# A nanobody interface with trehalose-phosphatase

The starting design was a 119-residue nanobody modelled against a gammaproteobacterial trehalose-phosphatase sequence, possibly a single domain of the enzyme. All structures and binding effects described here were computed, not measured.

Target sequence: TALRDEIAAELTSALEALPGCEMESKEMAFALNYRQAPQQQSAVLELAQRIVQRYQLLALQLGKCVVEIKPRGVNKGEEITAFMQEAPFA

Starting nanobody: QVQLAETGGGLVQPGGARTLSCAASESLDNLVLAGWYRQAPGKPRELVAEIKSDGTTKYGDSLKGRFTISRDNAANTVNLQMNNLAPEDTALYYCNALYREDGERFAYWGQGTQVTVSS

This is the structural model for those sequences.
């Protein structure tokens, strides 16, 4: 979608200032990988936090040397409804 | 789902003080980061203050020394003390909180509270 492409471009541009960090655009997530530059962890997390602050339908999930920006999950009773509200990853 | 409610806005005289309060519907135990942002008409939204779970604070560049952010775990509030207010501080002030829930982090925003500084 156009919104997804806009977010991807913003992330790609921001990561130019963070040597050793990569962005992978997955089917239902953006993965910001800093495995090759562990010292960039705080900067990568800060970038991802600003994105989810701007787009409240998204959430962060932290992994080993990676931060994922993905559609916001809900409790068990609302999973289907939240999935239909995930515009950037339609 | 966390709900945030801002209070404390209103009309204030130049040089005056205000405390804004952001009441969270959930305990602050899972709070990762909370903050206050503001937006004046025709301007982009800007950071006023942020406070992390470890107590670390950050303030917007133009607000040096006049504003203080704090949290009250017993009251479930994140507070902004504003001193020496000037007309340029007139804006809609928003509370934001990032919560850890089931291994993910979610951002929540309040509806905003208006602060208007006039003579």
């Amino acid at each position: 979608t156009a919104l997804r492409d806009e977010i991807a471009a913003e992330l790609t541009s921001a990561l130019e200032a963070l040597p050793g960090c990569e962005m992978e655009s997955k089917e239902m997530a953006f993965a910001l990988n800093y495995r090759q530059a562990p010292q960039q962890q705080s900067a990568v997390l800060e970038l991802a936090q600003r994105i989810v602050q701007r787009y409240q339908l998204l959430a962060l999930q932290l992994g080993k040397c990676v931060v994922e920006i993905k559609p916001r999950g809900v409790n068990k009773g609302e999973e289907i409804t939240a999935f239909m509200q995930e515009a950037p990853f339609a | 789902q966390v709900q945030l409610a801002e209070t404390g806005g209103g009309l204030v005289q130049p040089g005056g003080a205000r405390t804004l309060s952001c009441a969270a519907s959930e305990s602050l135990d899972n709070l990762v980061l909370a903050g206050w942002y503001r937006q004046a008409p025709g301007k982009p939204r800007e950071l006023v203050a942020e406070i992390k779970s470890d107590g670390t604070t950050k303030y917007g560049d133009s607000l040096k020394g006049r504003f203080t952010i704090s949290r009250d775990n017993a009251a479930n509030t994140v507070n902004l003390q504003m001193n020496n207010l000037a007309p340029e501080d007139t804006a809609l002030y928003y509370c934001n909180a990032l919560y850890r829930e089931d291994g993910e982090r979610f951002a929540y925003w309040g509806q905003g509270t208006q602060v208007t500084v006039s003579s």

Residues are numbered sequentially along each chain, not by an antibody scheme. The binder's CDR3 lay along a target strand, with Arg105 bonded backbone to backbone with target Leu60. Beside it, Glu104 formed a salt bridge with target Lys70, and Phe106 rested against target Ala59 and Arg72. On a target helix, Gln53 was hydrogen-bonded by the binder's Tyr37, Asn96 and Trp109, while Gln49 met its Leu98 and Arg105.

Each round mutated the binder in its best form so far, the incumbent, and was judged against it. Only improvements were carried forward.

## CDR3 near the target strand

Round 1 changed glycine 103 to aspartate. The glycine had only grazed target Leu60, Gln61 and Leu62. With this mutation, predicted binding was greatly enhanced, and the variant became the incumbent. Asp103 lay against Gln61 and made a backbone hydrogen bond with Leu62. Replacing a flexible glycine probably steadied the loop and extended its pairing with the strand.

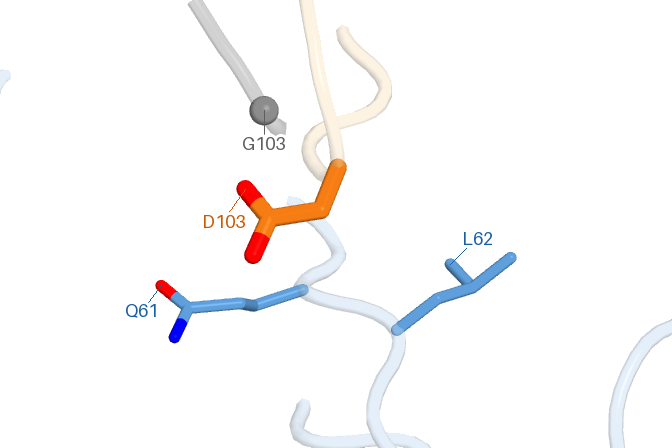
Glycine 103 to aspartate beside target Gln61 and Leu62, with the old side chain gray, the new one orange and target residues blue. The close-ups each come from a single predicted structure, whose polar contacts are dashed; some don't hold up in repeat predictions, and the text doesn't count them.

Round 2 changed arginine 100, a CDR3 residue with no persistent target contact, to isoleucine. For this binder, the mutation was predicted to hinder binding. Ile100 made no lasting contact either, but the backbone bond between Asp103 and target Leu62 disappeared, suggesting an indirect effect on loop shape.

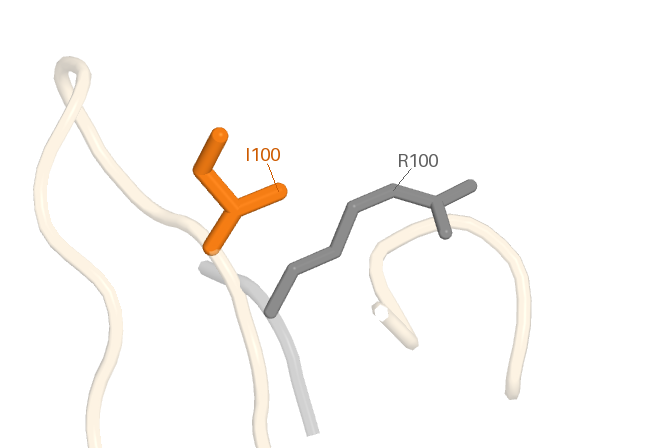
Arginine 100 to isoleucine, with no target residue near enough to be drawn.

## The face against the target helix

Round 3 changed glutamate 50 to threonine in CDR2. In the incumbent, this glutamate formed a salt bridge with the target's Arg50. The variant was predicted to bind far worse, and it could not be placed reliably on the target. Threonine is short and uncharged, so loss of the salt bridge was a plausible cause.

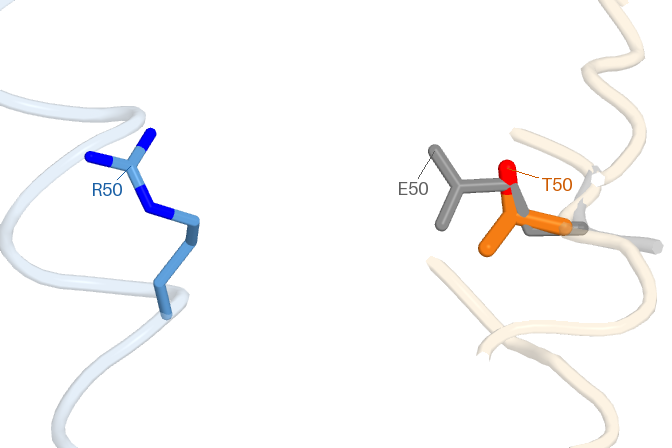
Binder glutamate 50 to threonine, shown with target Arg50.

Round 4 combined leucine 33 to phenylalanine in CDR1 with leucine 98 to isoleucine in CDR3. Leu33 had scarcely reached target Gln49 and Gln53, while Leu98 lay against Gln49. Together the mutations enhanced predicted binding, and both were kept. The larger Phe33 covered both glutamines, Ile98 still met Gln49, and framework Tyr94 gained contact with target Phe83. This round alone could not apportion the credit.

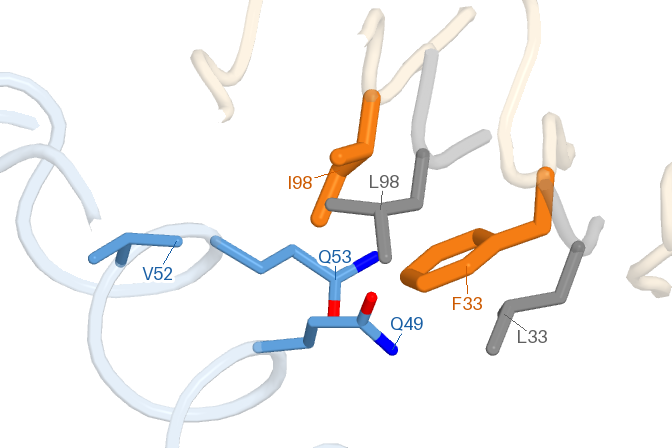
Leucine 33 to phenylalanine and leucine 98 to isoleucine, near target Gln49, Val52 and Gln53.

Round 5 returned isoleucine 98, in contact with target Gln49, to leucine. The reversal helped predicted binding and gave a new incumbent. Leu98 touched the same glutamine, perhaps fitting better without a branch beside the backbone, and Glu104 gained a salt bridge with target Lys76. Since this design differed from that of round 1 only by Phe33, the earlier gain could be assigned to the phenylalanine.

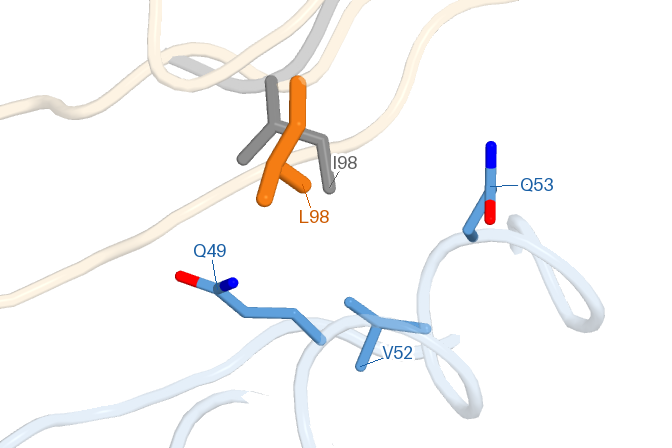
Isoleucine 98 to leucine, near target Gln49, Val52 and Gln53.

## CDR3 along the strand and adjoining loop

Round 6 changed arginine 105 to glutamate. The arginine had touched target Leu45, Leu60 and Leu62, hydrogen-bonded to Gln49 and paired with the Leu60 backbone. The modelled variant bound about as well as the incumbent. Glu105 lost the Leu45 and Leu62 contacts but kept both hydrogen bonds, which apparently mattered more than charge. A new salt bridge between binder Lys52 and target Glu46 may also have compensated.

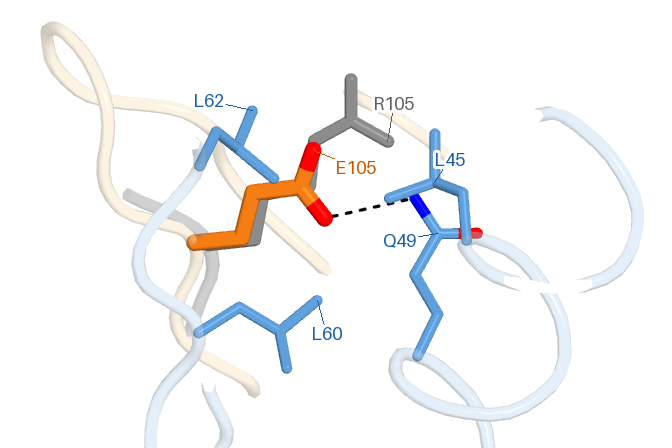
Arginine 105 to glutamate among target Leu45, Gln49, Leu60 and Leu62.

Round 7 changed glutamate 104 to tyrosine. The glutamate had lain against target Gln61 and formed salt bridges with Lys70 and Lys76. With tyrosine in place, predicted binding was roughly maintained. Tyr104 hydrogen-bonded to Gln61 and touched Asn75, possibly offsetting the lost ion pairs.

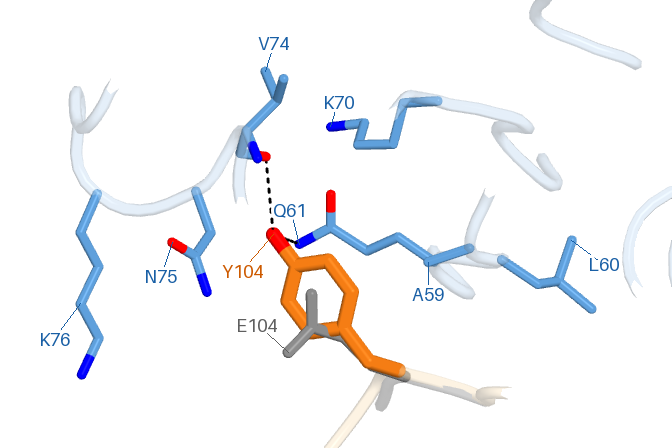
Glutamate 104 to tyrosine, with target residues including Gln61, Lys70, Asn75 and Lys76.

Round 8 changed alanine 107, whose backbone hydrogen-bonded to target Arg72, to glycine. This mutation was essentially neutral in the prediction. Gly107 kept the bond, so the methyl group seemed to contribute little.

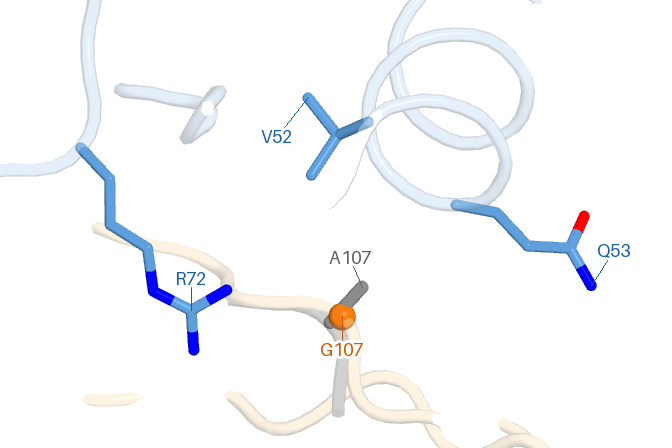
Alanine 107 to glycine, near target Val52, Gln53 and Arg72.

## Contacts on both sides of the site

Round 9 paired glutamate 50 to lysine with phenylalanine 106 to lysine. The glutamate had bridged to target Arg50, and the ring had nestled among target Ala59, Arg72, Lys76 and Glu78. This variant was expected to bind far worse, and no dependable complex emerged. Each lysine would bring positive charge near a target arginine, although their effects could not be separated.

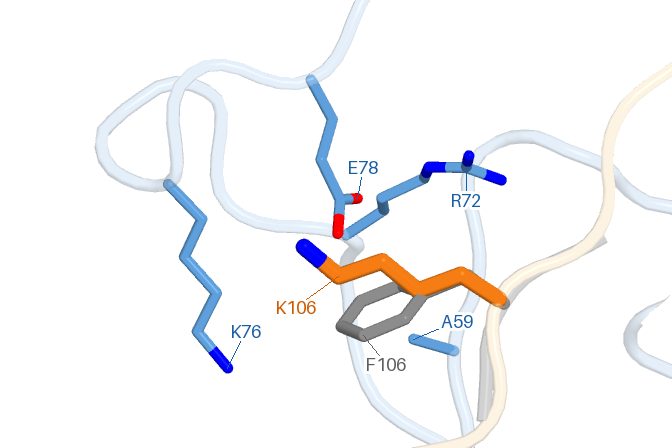
Phenylalanine 106 to lysine, overlaid on the earlier design's pose with target Ala59, Arg72, Lys76 and Glu78.

Round 10 combined phenylalanine 33 to tyrosine with lysine 58 to leucine in CDR2. Phe33 had covered target Gln49, Arg50 and Gln53, while Lys58 sat near the like charge of Arg50. With both applied, predicted binding was reduced. Tyr33 hydrogen-bonded to Arg50 but left Gln53, and Leu58 made no stable contact. Losing Gln53 may have outweighed any relief of repulsion, but neither mutation was tested alone.

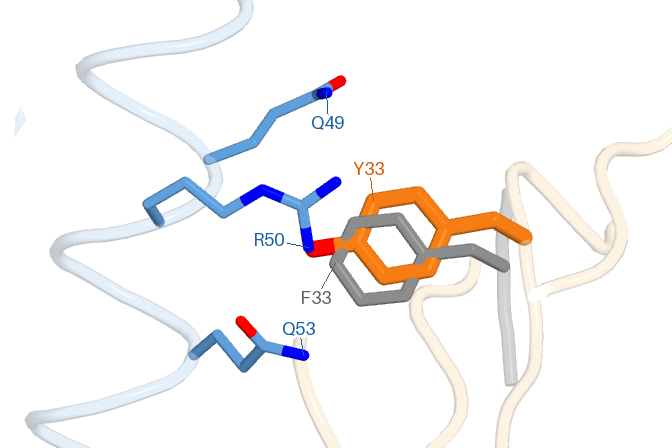
Phenylalanine 33 to tyrosine against target Gln49, Arg50 and Gln53.

Round 11 changed glutamate 104, the partner of target Lys70 and Lys76, to glutamine. The substitution was computed to be about neutral. Gln104 retained only the Gln61 contact. With round 7, this suggested that the salt bridges added little, as is common for solvent-exposed ion pairs.

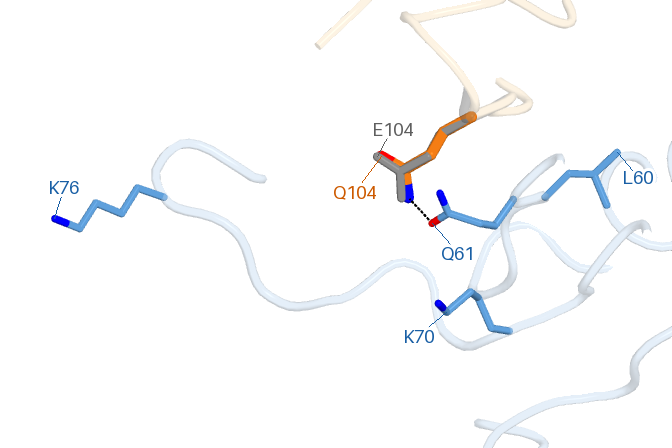
Glutamate 104 to glutamine, near target Leu60, Gln61, Lys70 and Lys76.

Round 12 paired leucine 98 to proline with aspartate 103 to glycine. Leu98 had touched target Gln49, and Asp103 had hydrogen-bonded to Gln61 and the Leu62 backbone. The variant was predicted to bind far worse, with its position on the target unresolved. Restoring glycine presumably undid the gain of round 1, and proline, which lacks a backbone NH, may have distorted CDR3 further.

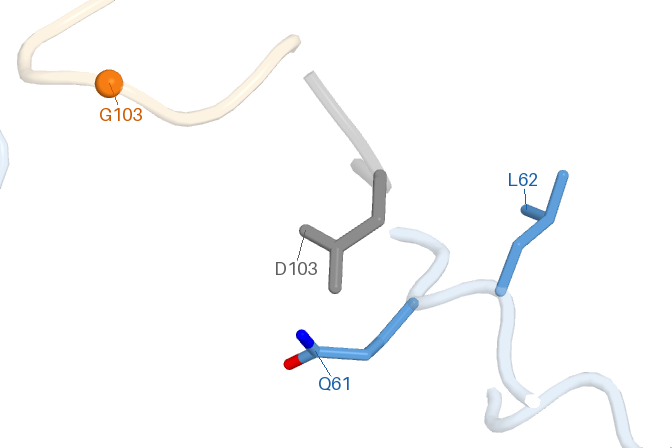
Aspartate 103 to glycine, overlaid on the earlier design's pose beside target Gln61 and Leu62.

Round 13 combined glutamate 50 to tryptophan with arginine 105 to phenylalanine. These residues had respectively bridged to target Arg50 and spanned target Leu45, Gln49, Leu60 and Leu62. Predicted binding fell sharply, and no trustworthy arrangement was found. Neither ring could reproduce the salt bridge or the side-chain bond to Gln49. Given round 3, losing Glu50 might have sufficed.

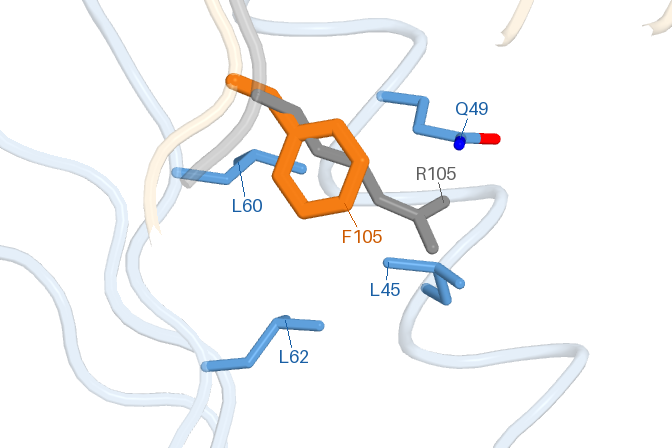
Arginine 105 to phenylalanine among target Leu45, Gln49, Leu60 and Leu62.

## The CDR3 segment facing Gln61 and Arg72

Round 14 paired arginine 105 to serine with phenylalanine 106 to isoleucine. The arginine had linked the target's helix and strand, and the ring had reached from target Ala59 to Glu78. Together they were predicted to hinder binding severely, leaving the docking uncertain. Smaller side chains at adjacent positions probably left too little surface against the target.

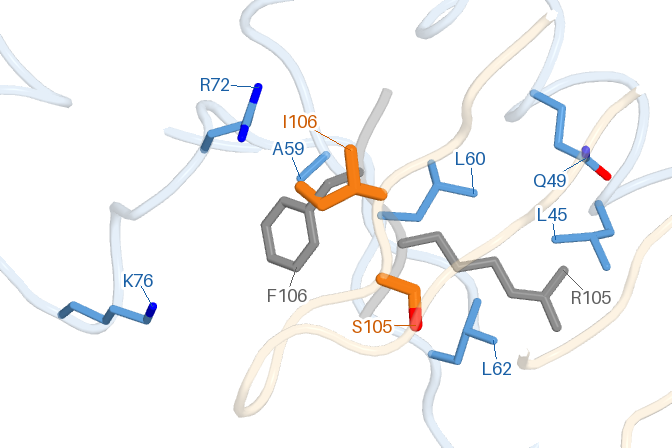
Arginine 105 to serine and phenylalanine 106 to isoleucine, with target residues including Gln49, Ala59, Leu60 and Arg72.

Round 15 changed only phenylalanine 106, which touched target Ala59, Arg72, Lys76 and Glu78, to valine. The modelled variant bound worse. Val106 met only Arg72, apparently unable to fill the ring's space. Framework contacts with target Glu79 and Phe83 also vanished, but they had done so in neutral variants too.

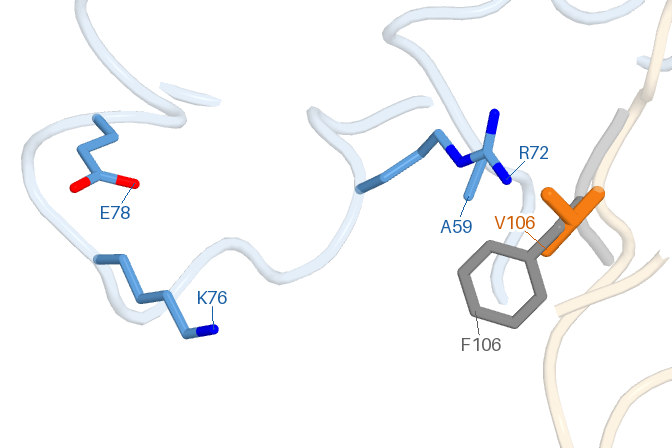
Phenylalanine 106 to valine among target Ala59, Arg72, Lys76 and Glu78.

Round 16 changed the same phenylalanine 106, with the same neighbours, to isoleucine. With this mutation alone, predicted binding was greatly reduced. Ile106 touched target Ala59 and Arg72 but missed Lys76 and Glu78, again suggesting a need for a broad, flat ring. The contacts did not explain why isoleucine fared worse than valine.

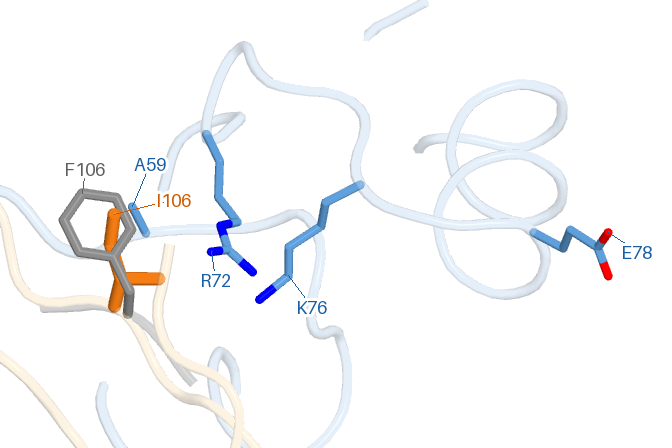
Phenylalanine 106 to isoleucine among target Ala59, Arg72, Lys76 and Glu78.

Round 17 changed aspartate 103, hydrogen-bonded to target Gln61 and the Leu62 backbone, to asparagine. For this binder, the mutation was predicted to be roughly neutral. Asn103 kept the backbone pairing and bonded to the Leu62 main chain in place of Gln61. The benefit of round 1 therefore seemed not to depend on negative charge.

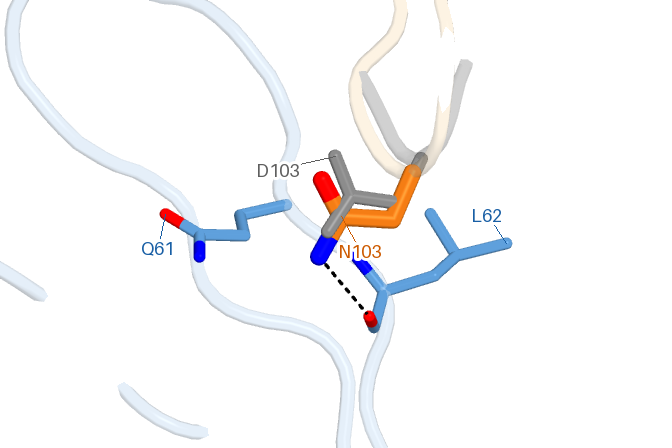
Aspartate 103 to asparagine beside target Gln61 and Leu62.

## What the target asks of a binder

The best design was the incumbent from round 5, carrying glycine 103 to aspartate and leucine 33 to phenylalanine. Its interface was modelled with confidence, and it was predicted to bind far better than the start.

Final nanobody: QVQLAETGGGLVQPGGARTLSCAASESLDNLVFAGWYRQAPGKPRELVAEIKSDGTTKYGDSLKGRFTISRDNAANTVNLQMNNLAPEDTALYYCNALYREDDERFAYWGQGTQVTVSS

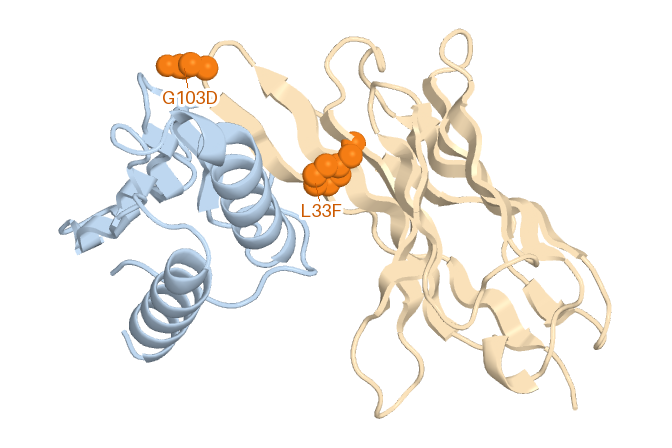
The final complex, with the target pale blue, the binder pale orange and side chains that differ from the start as orange spheres.

The predictions favored a CDR3 paired with the target strand at Leu60 and Leu62, with aspartate or asparagine at binder position 103 and phenylalanine at 106 against target Ala59, Arg72, Lys76 and Glu78. On the helix, they favored Phe33 over target Gln49 and Gln53, leucine rather than isoleucine at 98, and Glu50 opposite target Arg50. Binder Tyr37, Asn96 and Trp109 also held target Gln53, but were never varied.

There was latitude elsewhere in the binder: position 104 accepted tyrosine or glutamine, 105 accepted a glutamate that preserved its hydrogen bonds, and 107 accepted glycine. The predictions argued against glycine at 103, branched aliphatic residues at 106 and isoleucine at 100, even though that position made no steady contact. Every variant that gave up Glu50, alone or in combination, was predicted to bind far worse.